Client: An arginine on a loop stands out at this site, with hydrophobic patches nearby. The target is a thioredoxin-like fold domain-containing protein from Cyanophyceae.

Its sequence: MDTLNIEIIGLNTESRRLLENNVCTAVAKLGVPAKVNCNSDLGEINRRRLRCTPALIVNGQIICQGKILASKQIQSLLLESIG

The starting minibinder: SPNKKEKRRELKELLRIIMPTILGEKPSEKVIDKIADKMIKENGDFVSIDTMVKLGKEFEKEEKKEKKKQ

Co-folded model of the target and the binder:
């Protein structure tokens, strides 16, 4: 099983922190190997052509933008990425 | 609270990075201030790049109009 590469990109806001927490909770509950990086590198928003933030990116794929997924939703999406 | 001030600062920095690429020219600080204030008031913690672009074009057009009337 390869390590999931999870990125959370957005301004340093409460919404981004909530998404960070939900992602960390989902990873912990699944017990999967994952590398989680959270940042507000504003150049990444432009370079990746994100349309909304905060954004959740798993293994290079934009999973969601401009919304806060619940931990259960993230768990389901991460399991699909493993499969 | 300092959270709103910090969000405004970061949002302005994002506008300075994105708007020149999209508009083809550097927006004035007055335009950046107007966009940031409007986005904070109406959009909360979320950022929409489409909204930034729309407001940037809108306020830049208004600024040029005001200069011509002077």
């Amino acid at each position: 099983m390869d390590t999931l590469n999870i990125e959370i990109i957005g301004l340093n806001t409460e919404s981004r922190r909530l998404l960070e927490n939900n992602v960390c909770t989902a990873v912990a509950k699944l017990g999967v190997p994952a590398k989680v990086n959270c940042n507000s590198d504003l150049g990444e928003i432009n370079r990746r052509r994100l349309r909304c933030t905060p954004a959740l990116i798993v293994n290079g794929q934009i999973i969601c933008q401009g919304k806060i997924l619940a931990s259960k939703q993230i768990q389901s999406l991460l399991l699909e990425s493993i499969g | 609270s300092p959270n709103k001030k910090e969000k405004r600062r970061e949002l302005k920095e994002l506008l300075r990075i994105i708007m020149p690429t999209i508009l083809g020219e550097k927006p004035s600080e007055k335009v950046i201030d107007k966009i940031a204030d409007k986005m904070i008031k109406e959009n909360g913690d979320f950022v929409s790049i489409d909204t930034m672009v729309k407001l940037g074009k809108e306020f830049e057009k208004e600024e040029k109009k005001e200069k011509k009337k002077q």

Consultant: Every structure and binding effect discussed here is computed, not measured.

Client: Gain, loss or no change from T to S at binder position 21 with F to I at position 46?

Consultant: A predicted gain, making this the running best. S21, in helix 1, grazes target N46, where threonine has no steady contact. In the binder's loop, I46 keeps phenylalanine's packing on target P54, G66 and I68 but drops S15 and K67. A smaller hydrophobe seems sufficient, though either replacement could be responsible.

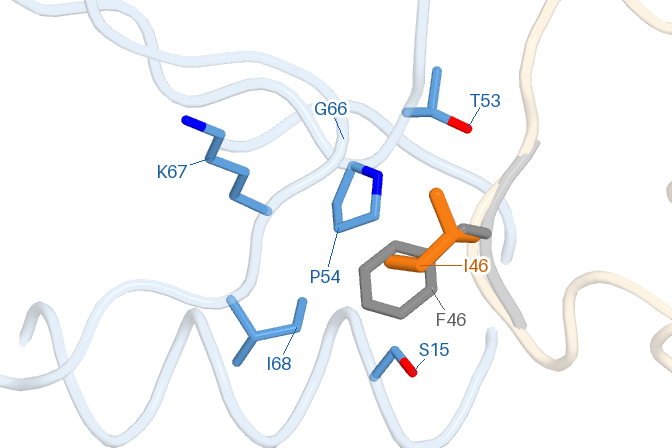
F to I at position 46 beside target P54, G66 and I68, with the old side chain gray, the new orange and target residues blue. Each close-up shows one of several predicted models, with close polar atoms joined by dashes; only those that persist from model to model count as bonds in the text.

Client: Does I to Q at position 17 make the association less stable?

Consultant: Yes, it is predicted to be less stable. I17, in helix 1, packs against target L42 and N46, while the mutant cannot be placed reliably. A polar amide probably covers that leucine poorly. Isoleucine stays.

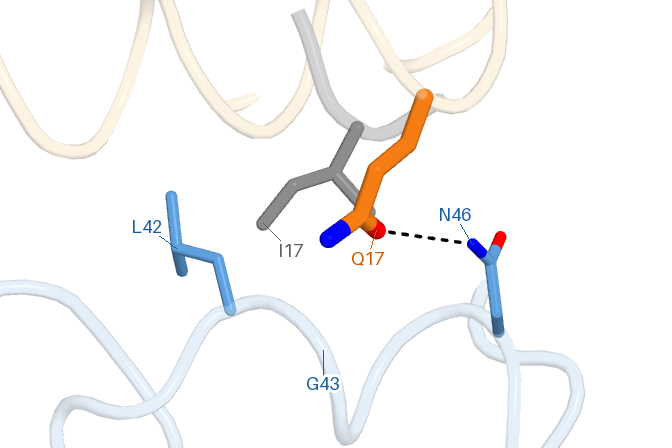
I to Q at position 17, near target L42, G43 and N46.

Client: Does the mutant with K to Y at position 7, E to W at 10 and E to A at 13 lose affinity?

Consultant: Yes, predicted affinity falls, so none is kept. Along helix 1, K7 rests on target T13, E10 hydrogen-bonds to the target's N12 backbone, and E13 lies against target L42. The mutant's placement is uncertain, and no single replacement can be blamed.

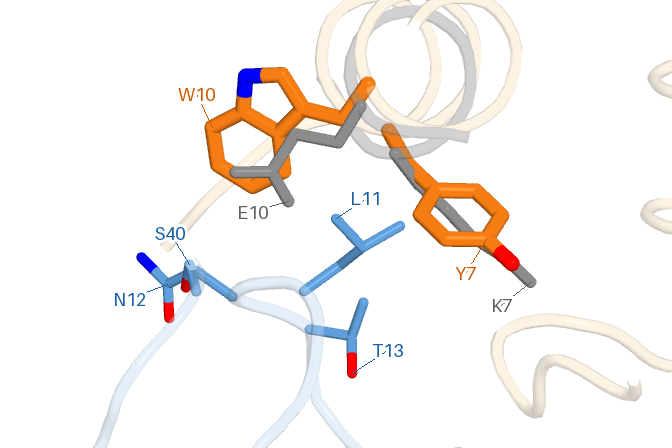
E to W at position 10 and K to Y at 7, near target L11, N12 and T13.

Client: Is L to V at position 14 deleterious to binding?

Consultant: Yes, deleterious in the prediction, so leucine remains. Binder L14 reaches from helix 1 to target L42 and I45. No dependable arrangement emerges with valine, which may be too short to span both.

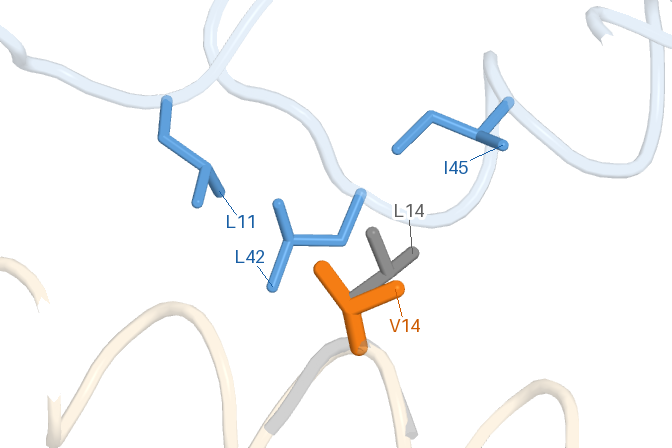
L to V at position 14, near target L11, L42 and I45.

Client: Gain, loss or no change from D to Y at position 50?

Consultant: A large predicted loss, and it is rejected. D50, in helix 3, forms a salt bridge with that loop arginine, target R51. The mutant's binding mode is unresolved, but tyrosine lacks the negative charge, a likely explanation.

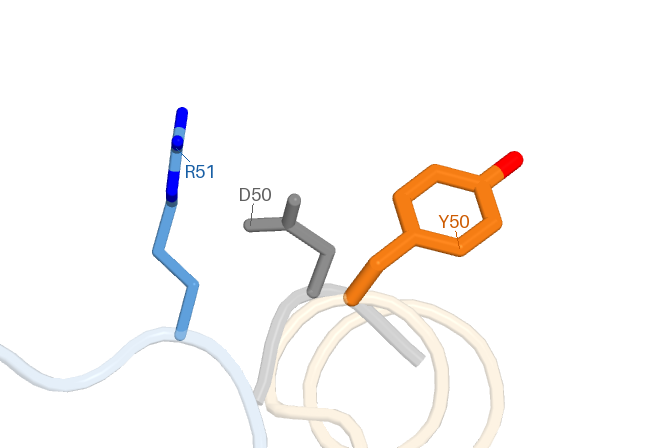
D to Y at position 50, beside target R51.

Client: Do M to V at position 19, I to G at 46 and E to K at 58 destabilize the association?

Consultant: Yes, greatly, in the model, and all are discarded. The mutant has no trustworthy position on the target. Binder M19 and E58 lack steady target contacts, so suspicion falls on glycine, which has no side chain to cover target P54, G66 and I68. The other replacements could still disturb the binder's fold.

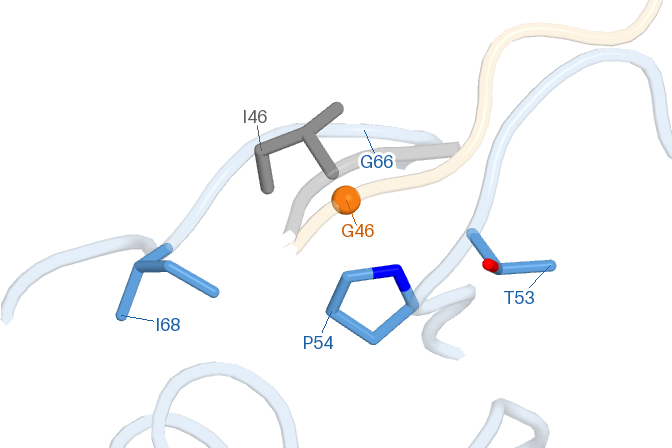
I to G at position 46, near target P54, G66 and I68.

Client: Is affinity lost with L to I at position 14, I to Q at 17 and I to H at 49?

Consultant: Yes, expected affinity drops, and the running best stands. Binder L14 and I17 cover target L42, while I49, in helix 3, packs on target R51 and hydrogen-bonds to it backbone to backbone. The new contacts are uncertain. Q17 is unfavorable alone, so this says little about histidine.

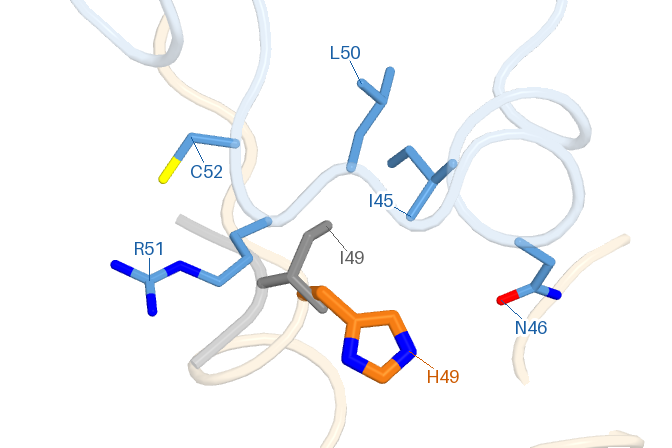
I to H at position 49, near target I45, L50 and R51.

Client: Is K to L at position 7 deleterious?

Consultant: No, it is predicted to be advantageous and joins the running best. Lysine packs on target T13, whereas leucine only brushes target L11 and T13. Those contacts do not explain the gain, though an uncharged, helix-favoring residue may suit this spot.

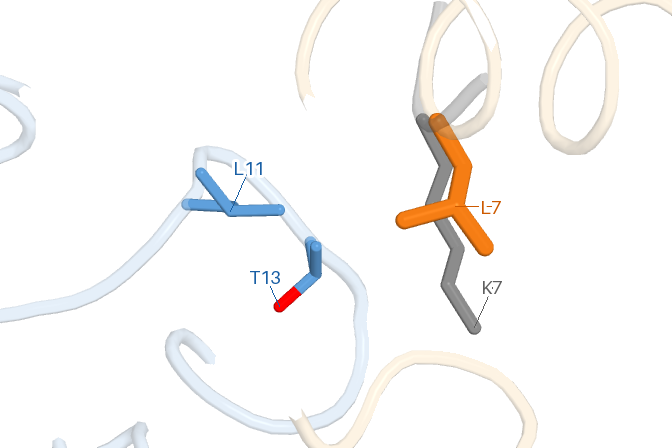
K to L at position 7, near target L11 and T13.

Client: Gain, loss or no change from L to I at position 14 with I to L at 49?

Consultant: A predicted loss, so neither is adopted. Binder I14 retains target L42 but trades I45 for L11, while binder L49 preserves the contacts with target R51. Binder E10 loses its hold on target N12, and the two chains' L11 residues separate. As with valine, branching near the backbone may fit position 14 poorly, but that effect is not isolated here.

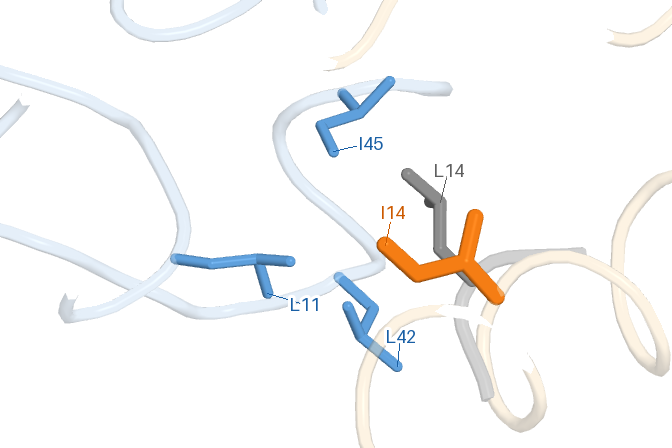
L to I at position 14, near target L11, L42 and I45.

Client: Is the association less stable with E to F at position 10, D to N at 45 and V to S at 47?

Consultant: Yes, far less stable by prediction, and the mutant, which cannot be placed with confidence, is dropped. Phenylalanine cannot reproduce E10's hydrogen bond to target N12. Asparagine removes the charge from binder D45, a loop residue hydrogen-bonded to target S15 and the E14 and S15 backbone. Serine puts a polar group where binder V47 packs on target L11, beside its backbone bond to target T53. Any could contribute.

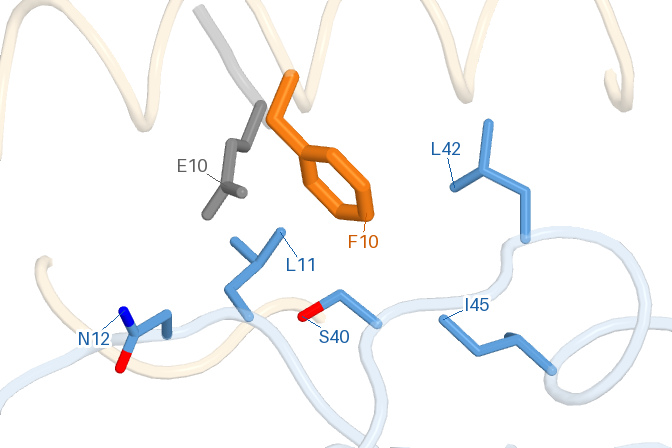
E to F at position 10, near target L11, N12 and L42.

Client: Does the mutant with I to K at position 22 lose affinity?

Consultant: No, it gains predicted affinity and becomes the running best. Neither residue at this helix 1 position touches the target steadily, so contacts offer no explanation. Lysine may simply tolerate exposure to water better.

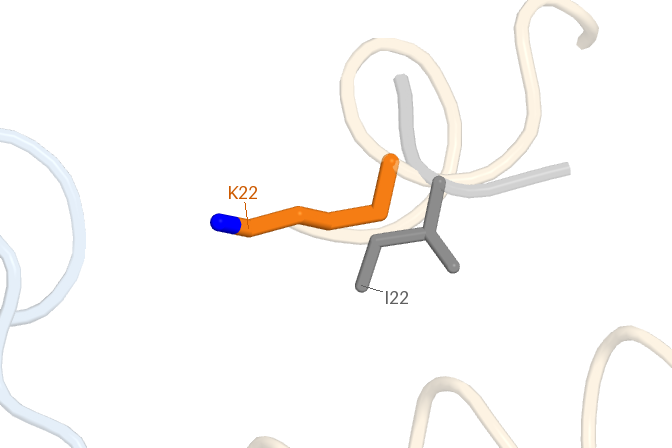
I to K at position 22, with no target residue close enough to draw.

Client: Is E to A at position 25 deleterious?

Consultant: No, it is neutral in the model, and is not retained. Neither side chain in this binder loop makes a lasting target contact. Binder S21 gains a hydrogen bond to target N46 and binder I49 meets target I45, without evident benefit.

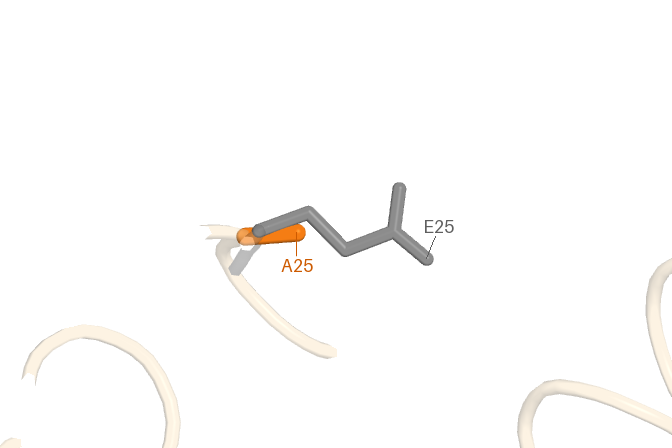
E to A at position 25, with no target residue close enough to draw.

Client: Gain, loss or no change from E to D at position 10, L to W at 11 and E to R at 13?

Consultant: A computed loss, so the running best holds. The shorter D10 lacks the hydrogen bond to target N12, while W11 and R13 only skim target L11 and L42, respectively, where their predecessors pack. Binder L14 and I18 also lose target I45 and N46. Helix 1 seems less well seated, despite added contacts from binder D45, V47 and I49.

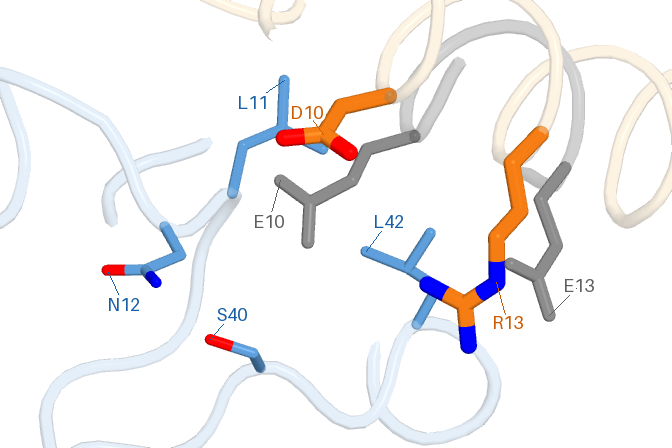
E to D at position 10 and E to R at 13, near target L11, N12 and L42.

Client: Does D to H at position 45 make the association less stable?

Consultant: Yes, much less stable as modelled, so aspartate stays. Histidine only grazes target T13, E14, S15, T53 and P54, and aspartate's hydrogen bonds disappear. Binder I49 gains target I45 without compensating. A compact carboxylate probably accepts bonds from the backbone NH groups at this helix start better than a bulky ring can.

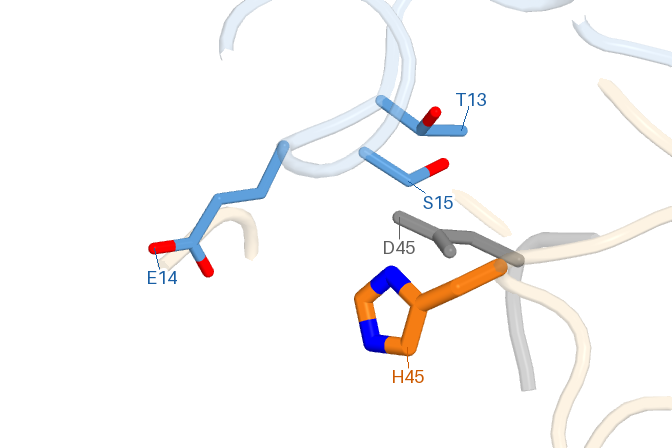
D to H at position 45, near target T13, E14 and S15.

Client: Is affinity lost with L to A at position 7, E to Q at 10 and K to R at 12?

Consultant: No, predicted affinity rises, giving a new running best. A7 touches the target as lightly as leucine, and position 12 still has no steady contact. Q10 keeps glutamate's packing on target L11 and N12 and its bond to the N12 backbone, suggesting charge is dispensable there. Binder N3 now packs on target E14 and bonds to its backbone, and binder D45 adds a bond to target T13. The credit cannot be divided.

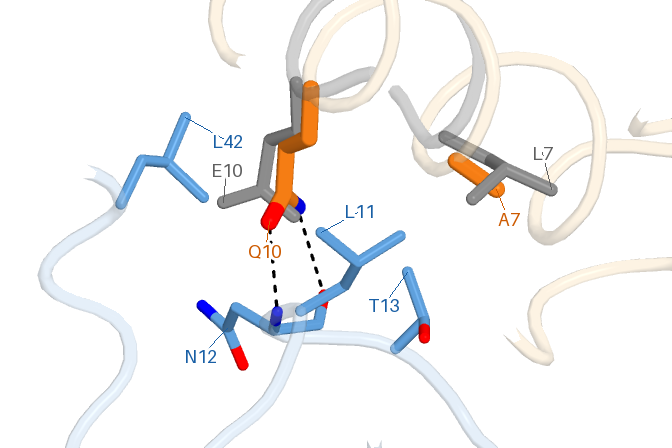
E to Q at position 10 and L to A at 7, near target L11, N12 and T13.

Client: Is E to D at position 6 deleterious?

Consultant: No, it is expected to be neutral, and glutamate stays. Binder E6 hydrogen-bonds to target N12 in the starting design, but by now either acid has only slight contact with target N12 and T13, so shortening it probably matters little.

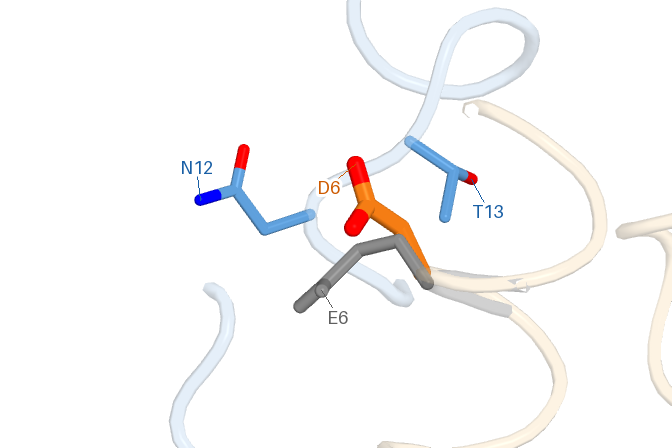
E to D at position 6, near target N12 and T13.

Client: Which design is best overall?

Consultant: The one carrying A7, Q10, R12, S21, K22 and I46, with a confidently modelled interface and far better predicted binding than the start.

Its sequence: SPNKKEARRQLRELLRIIMPSKLGEKPSEKVIDKIADKMIKENGDIVSIDTMVKLGKEFEKEEKKEKKKQ

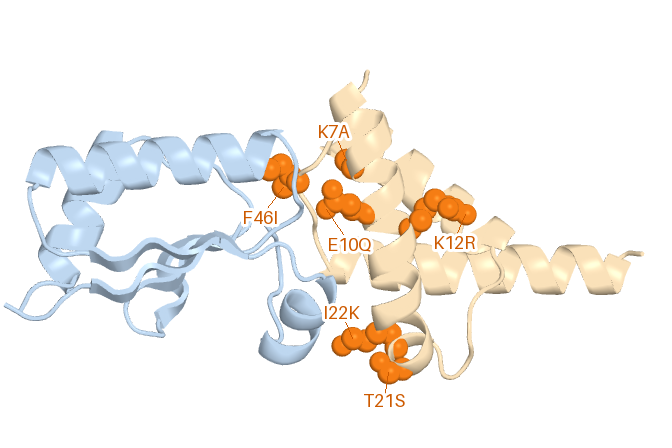
The final complex, target pale blue and binder pale orange, with side chains that differ from the start as orange spheres.

Client: What does this target want from a binder?

Consultant: The predictions favor aspartate at binder position 45, bonding to target T13 through S15, and at 50, pairing with target R51. They favor leucine at 14 and isoleucine at 17 over target L42, with I18 against target N46, and a hydrophobe at 46 over target P54, G66 and I68. Binder V47 and I49 supply backbone bonds to target T53 and R51, while glutamine or glutamate at 10 reaches the target's N12 backbone.

They argue against H45, Y50, V14 and Q17 in the binder. Glycine at 46, isoleucine at 14, and aromatic or shorter residues at 10 also look unfavorable, though only as parts of combined replacements.